Engineer: The target is an SHSP domain-containing protein from Actinomycetota.

Target sequence: MMADGFNPQEMIDRFRERAEAVKKRNLPAVGGEERRLFIEQAERDFMDFSIISDASATLENGILTLSIDLRPPDSQSGEQG

Starting minibinder: HNNPNLTPEEREKIREIIKITEEEMEITKKLIEIVSKARWESTGEKIFYDLIELKSKLKMKLISLKIKKAYYEDML

In silico complex, binder last:
């Protein structure tokens, strides 16, 4: 019953949406500094949103835990050390 | 770092894996530099965002390689 209005997976899924939205931003027409800042923000946002979108979440006793596994992809199960 | 349960052959194999991982990291770092330059020079909207995504994937690969290297270093 607790947290019926809050779903951690839905929150995580919105970060996937945010990452995709970065790719739809309008490019600045010109401007070295404006272009540089735009690029820096787009790169940072895309990476941050993408990392969070791959999280696993637990909500226990009011504590939300997000776990993001950055280890190399496992090509065979059970080969993790 | 001296794991007494490793044979000399196993230890040498682990060192080879570490060396290959380091070489992959150096290649990945060079690719990140190339993509960063190409993206700065890009004026096409689709190519621009394809390069942003590629750079993000390369950065994630570099993080994963660093973790792999540490894992094998801890085995020694």
């Amino acid at each position: 019953m607790m947290a019926d209005g809050f779903n951690p997976q839905e929150m995580i899924d919105r970060f996937r949406e945010r990452a995709e939205a970065v790719k739809k931003r309008n490019l600045p027409a010109v401007g070295g500094e404006e272009r540089r800042l735009f690029i820096e923000q787009a790169e940072r946002d895309f990476m941050d949103f993408s990392i969070i979108s791959d999280a696993s979440a637990t909500l226990e006793n009011g504590i939300l835990t997000l776990s993001i596994d950055l280890r190399p992809p496992d090509s065979q199960s059970g080969e993790q050390g | 770092h001296n794991n007494p349960n490793l044979t000399p052959e196993e230890r040498e194999k682990i060192r080879e894996i570490i060396k290959i991982t380091e070489e992959e990291m150096e290649i990945t770092k060079k690719l990140i530099e190339i993509v960063s330059k190409a993206r700065w020079e890009s004026t096409g909207e689709k190519i621009f965002y394809d390069l942003i995504e590629l750079k993000s994937k390369l950065k994630m690969k570099l993080i994963s390689l660093k973790i792999k290297k540490a894992y094998y270093e801890d085995m020694l």

Analyst: All structures and effects on binding here are computed estimates, and none has been tested by experiment.

Engineer: Is binding to the target preserved in the binder's G44D mutant?

Analyst: Preserved and improved, the prediction says, so G44D joins the working design. Position 44 lies in the loop between the binder's two helices, and neither residue makes a lasting contact with the target, so contacts don't explain the gain. Aspartate may steady the turn by replacing a flexible glycine, but that is an inference.

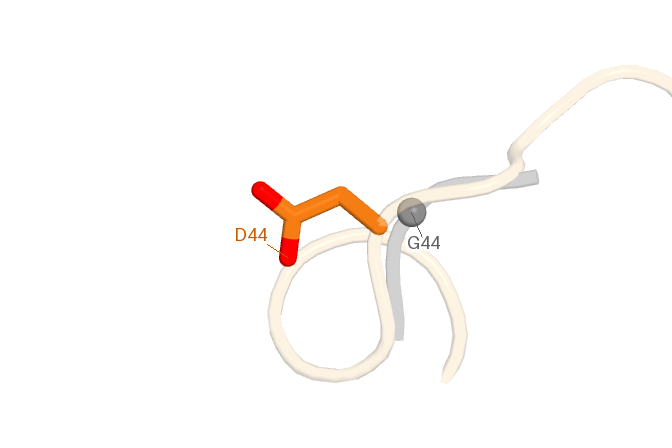
Close-up of G44D, with no target residue near enough to draw; close-ups show the old side chain in gray, the new in orange and target residues in blue. Throughout, dashed lines are the polar contacts of just the one model drawn; a bond that most other predictions lack is treated as absent in the text.

Engineer: What does M60Q do to the interaction with the target?

Analyst: Nothing notable; the interaction is predicted to hold. In the binder's second helix, M60 lies against the target's M47 and I51. Glutamine, similar in length but polar, keeps only I51, apparently at little cost. M60 stays.

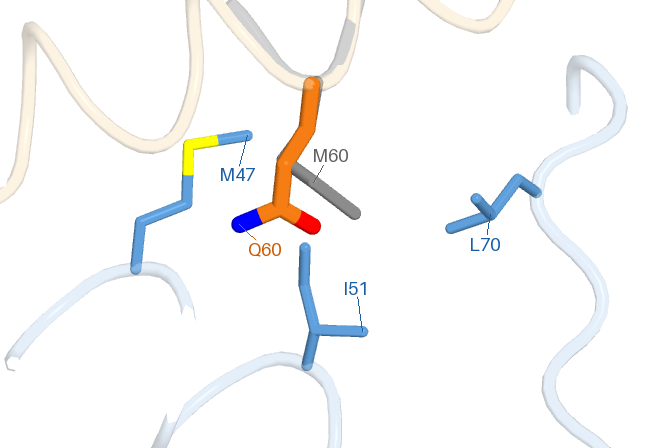
M60Q with the target's M47, I51 and L70.

Engineer: Does the M75A mutant bind less well than the working design?

Analyst: No, it is expected to bind about as well. Position 75 is near the end of the second helix, where neither methionine nor alanine engages the target consistently, so shortening the side chain gives up little. The mutation is not adopted.

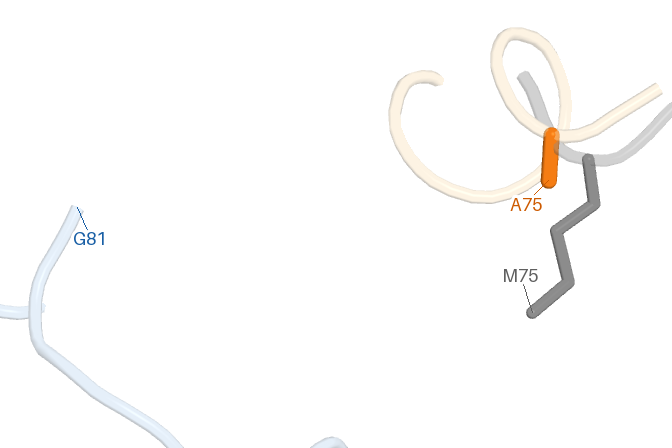
M75A with the target's G81.

Engineer: Would the W40E mutant bind more weakly than the working design, or more strongly?

Analyst: More weakly, by prediction, so W40 stays. Near the end of the binder's first helix, this tryptophan rests against the target's R35, R36 and I39 and makes a backbone hydrogen bond with R35. Glutamate holds none of these contacts, and the binder's F48 also loses the target's F38. An acid might seem a natural partner for two arginines, but they appear to favor a broad ring lying along their side chains.

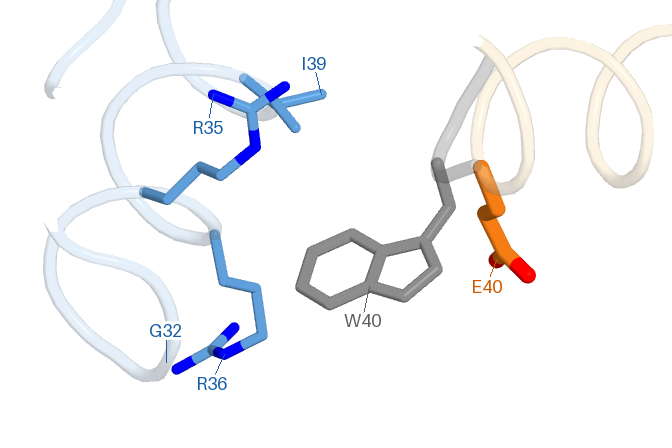
W40E with the target's G32, R35, R36 and I39.

Engineer: Does binding survive in the F48E mutant?

Analyst: No, predicted binding is greatly reduced, and F48 is kept. From the second helix, the phenylalanine nestles among the target's L27, F38 and I39. With glutamate, the complex cannot be modeled reliably, so there are no new contacts to describe. The likely problem is trading a hydrophobic ring for a charge that is costly to bury among nonpolar residues.

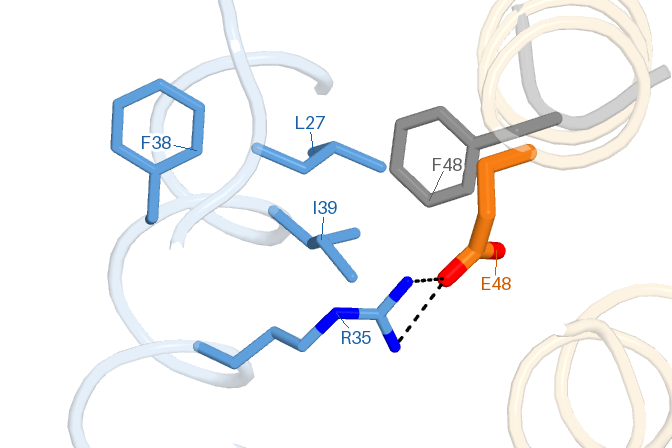
F48E with the target's L27, R35, F38 and I39.

Engineer: How does E24S affect the interaction?

Analyst: It has no notable effect in the model. Position 24 is in the binder's first helix, and neither glutamate nor serine has a regular partner on the target. The charge seems to matter little there, and the working design is unchanged.

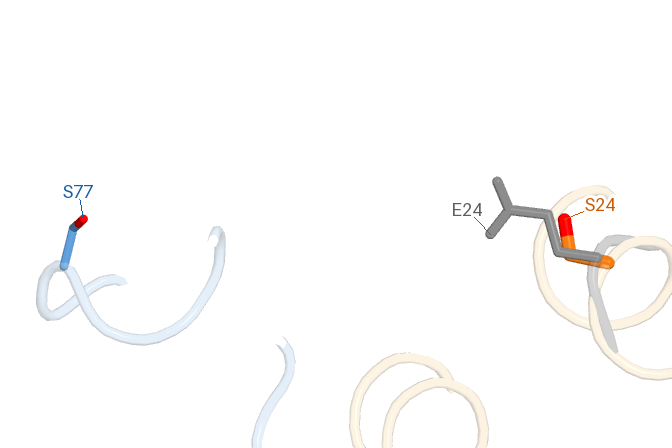
E24S with the target's S77.

Engineer: Does the R39I mutant bind less well than the working design?

Analyst: No, it is predicted to bind far better, and R39I is carried forward alongside G44D. The arginine, in the first helix, touches the target's I39 and forms a salt bridge with its E43. Isoleucine gives up E43, still leans on the target's I39, and gains a backbone hydrogen bond with the target's R35. The binder's E45 also gains a hydrogen bond to the backbone of the target's L27. A compact hydrophobic side chain probably lets this region settle more snugly, which would outweigh the lost charge pair.

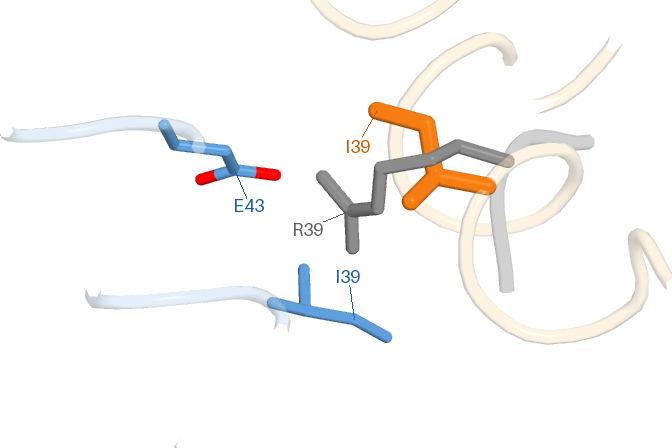
R39I with the target's I39 and E43.

Engineer: With R39I in place, would M60Q make binding weaker or stronger?

Analyst: Probably neither; the predictions are roughly equal. Glutamine again keeps the target's I51 and lets go of M47, though this time the binder's S56 picks up M47. On both backgrounds the position tolerates a polar side chain without benefiting from it, so M60 remains.

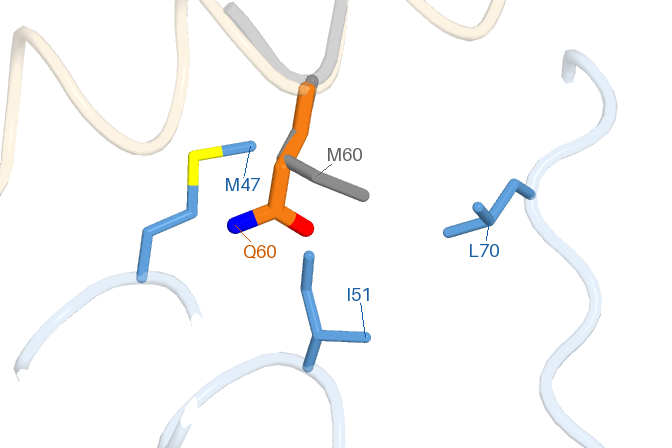
M60Q on the R39I background, with the target's M47, I51 and L70.

Engineer: Is binding preserved in the K55A mutant?

Analyst: No, it is predicted to drop. K55, in the second helix, lies along the target's E43 and forms a salt bridge with it, whereas alanine hardly reaches it. The binder's K59 takes up a salt bridge with E43 and its S56 meets the target's M47, but its I52 loses the target's F46. Those substitutes seem not to replace a lysine that supplies both packing and charge. K55 stays.

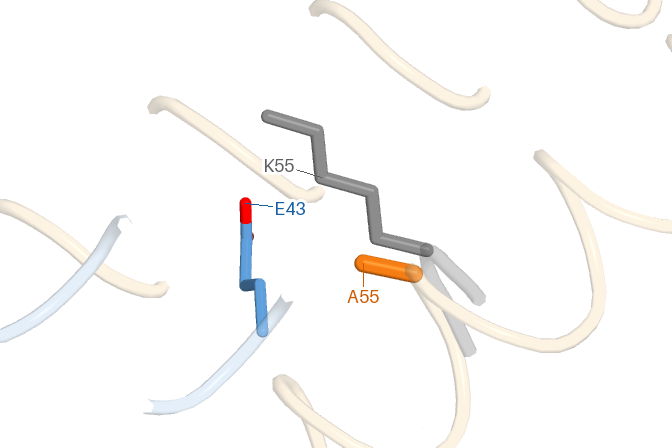
K55A with the target's E43.

Engineer: What does T43N do to the interaction?

Analyst: The modeled interaction holds about steady. The binder's T43 is in the connecting loop and only grazes the target's L27. Asparagine, another small polar residue, does the same, so the threonine is left in place.

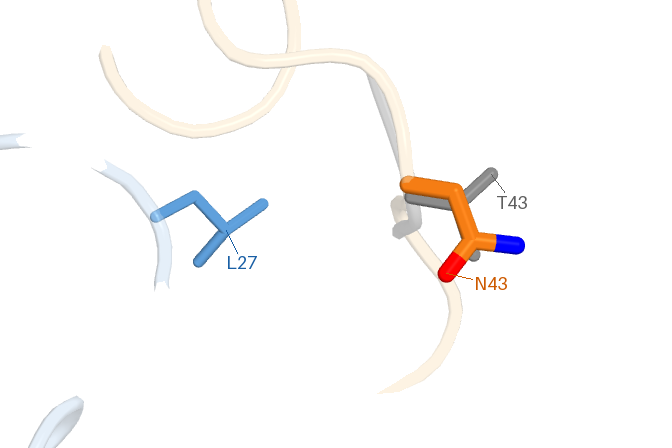
T43N with the target's L27.

Engineer: Does the T43W mutant bind less well than the working design?

Analyst: No, about equally well in the prediction. Where threonine brushes the target's L27, the much larger tryptophan settles against the target's R35. The loop seems to have room for bulk, but the added contact brings no clear advantage, and the mutation is not kept.

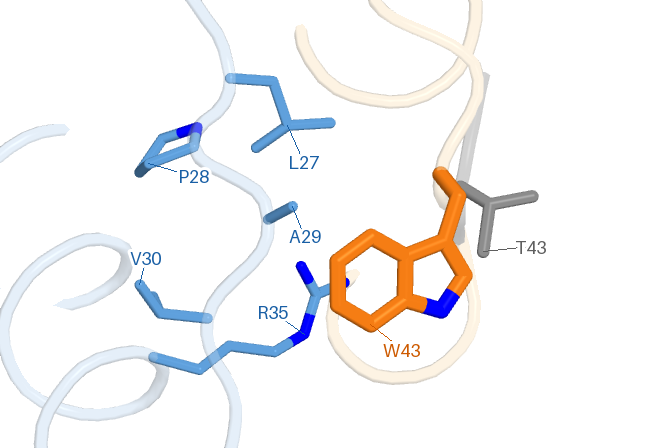
T43W with the target's L27, P28, A29, V30 and R35.

Engineer: Would the E53D mutant bind more weakly or more strongly?

Analyst: Most likely neither, going by the model. In the second helix, E53 forms a salt bridge with the target's K23 and touches its F46. Aspartate is one carbon shorter, yet keeps both contacts and also packs against K23, perhaps because the flexible lysine can adjust. The working design retains E53.

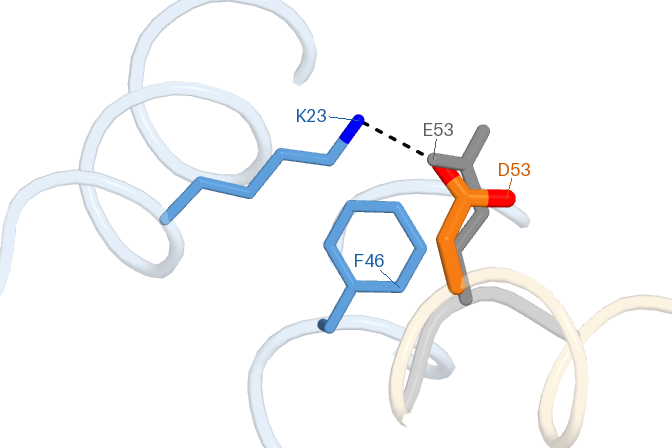
E53D with the target's K23 and F46.

Engineer: Is binding maintained in the E41D mutant?

Analyst: Yes, predicted binding is essentially preserved. At the end of the binder's first helix, both acids make only a glancing contact with the target's R35. The swap keeps the charge and changes little else, so it is not adopted.

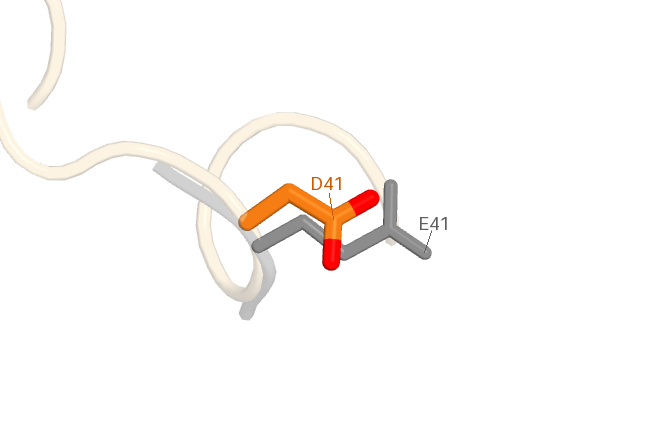
E41D, with no target residue near enough to draw.

Engineer: What does K68Q do to the interaction?

Analyst: Nothing of note is predicted. Late in the second helix, K68 rests against the target's P72, and glutamine does likewise. Proline offers no charge to pair with, so the carbon portion of either side chain presumably serves. K68 stays.

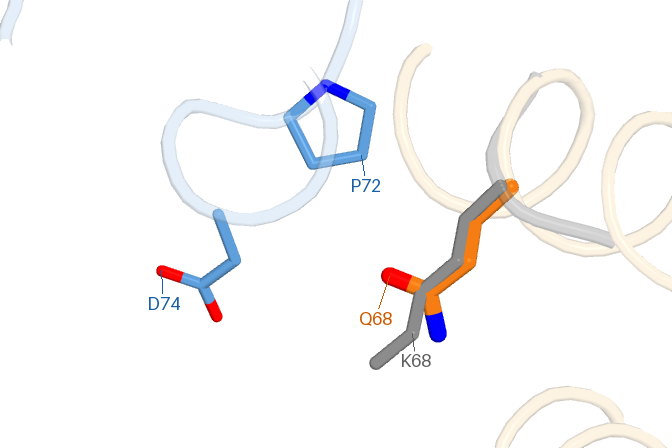
K68Q with the target's P72 and D74.

Engineer: Does the E53V mutant bind less well than the working design?

Analyst: No, computed binding is about the same. Valine cannot form the glutamate's salt bridge with the target's K23, but it packs against both K23 and F46. Since glutamate, aspartate and valine fare alike, the charge looks dispensable, with nonpolar contact perhaps standing in for it. E53 is retained.

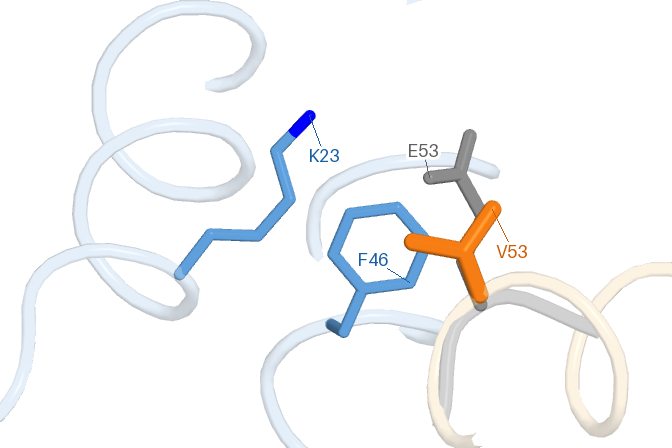
E53V with the target's K23 and F46.

Engineer: Would the S64Q mutant be a weaker or a stronger binder?

Analyst: Probably neither; it is modeled as roughly equal. S64, in the second helix, hydrogen-bonds to the backbone of the target's L70 and touches its P72. The longer glutamine keeps P72 but loses the bond, while the binder's M60 trades the target's M47 for L70. This end of the interface seems able to rearrange at little cost. The serine stays.

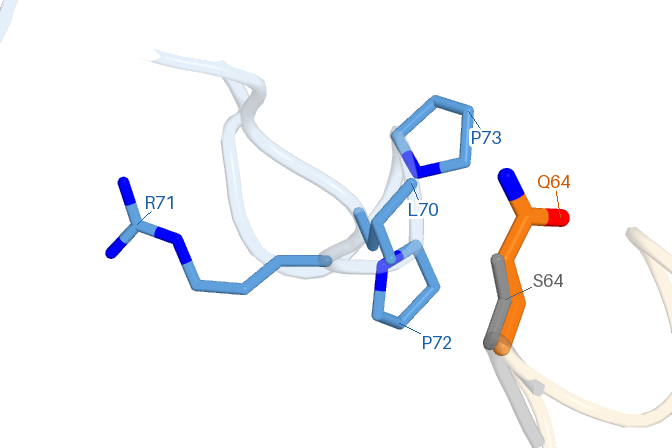
S64Q with the target's L70, R71, P72 and P73.

Engineer: Is binding preserved in the F48Y mutant?

Analyst: No, it is predicted to fall sharply, and F48 is kept. Tyrosine still contacts the target's L27, F38 and I39, as phenylalanine does, but its neighbors change. The binder's I39 loses its backbone hydrogen bond with the target's R35, and its E45 stops packing against the target's L27, although its W40 gains the target's G31. The added hydroxyl may be too polar or too bulky for this spot. Together with F48E, that suggests a site that accommodates polar groups poorly.

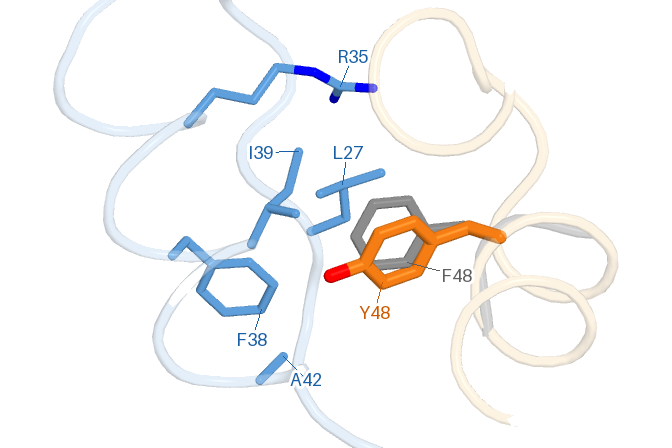
F48Y with the target's L27, R35, F38, I39 and A42.

Engineer: Which design comes out best overall?

Analyst: The one carrying G44D and R39I. It is predicted to bind far better than the starting design, and its interface is modeled with confidence.

Final sequence: HNNPNLTPEEREKIREIIKITEEEMEITKKLIEIVSKAIWESTDEKIFYDLIELKSKLKMKLISLKIKKAYYEDML

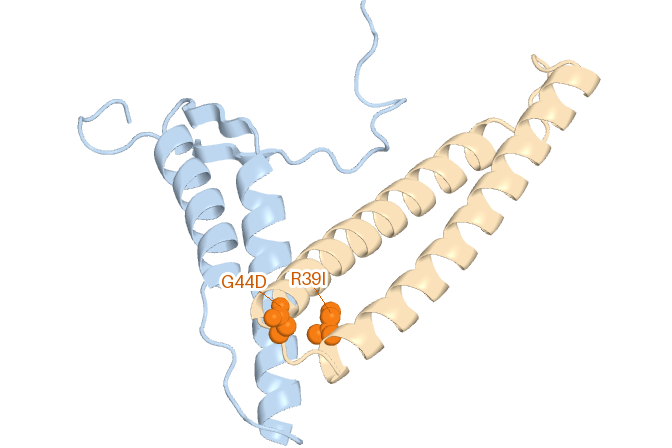
The final complex, with the target in pale blue, the binder in pale orange and the side chains that differ from the start as orange spheres.

Engineer: What does this target want from a binder?

Analyst: The predictions favor a hydrophobic cluster around the target's L27, F38 and I39. That means phenylalanine at binder position 48, tryptophan at 40 lying across the target's R35 and R36, and a compact nonpolar residue such as isoleucine at 39. Backbone hydrogen bonds from binder residues 39, 40 and 42 to the target's R35 accompany this packing. They also favor lysine at binder position 55, paired with the target's E43, and aspartate over glycine at 44 in the binder's loop, though that residue has no steady target contact.

The binder's Y49, I52, I63 and I67 extend the modeled interface over the target's V22, F46 and L70, but none is mutated here, so their preferences are unknown. Binder positions 43, 53, 60, 64 and 68 tolerate the replacements tried, as do 24, 41 and 75, which have little or no contact.

The changes to avoid, by these predictions, are a charge or even an added hydroxyl at binder position 48, an acid in place of the ring at 40, and cutting the lysine at 55 back to alanine.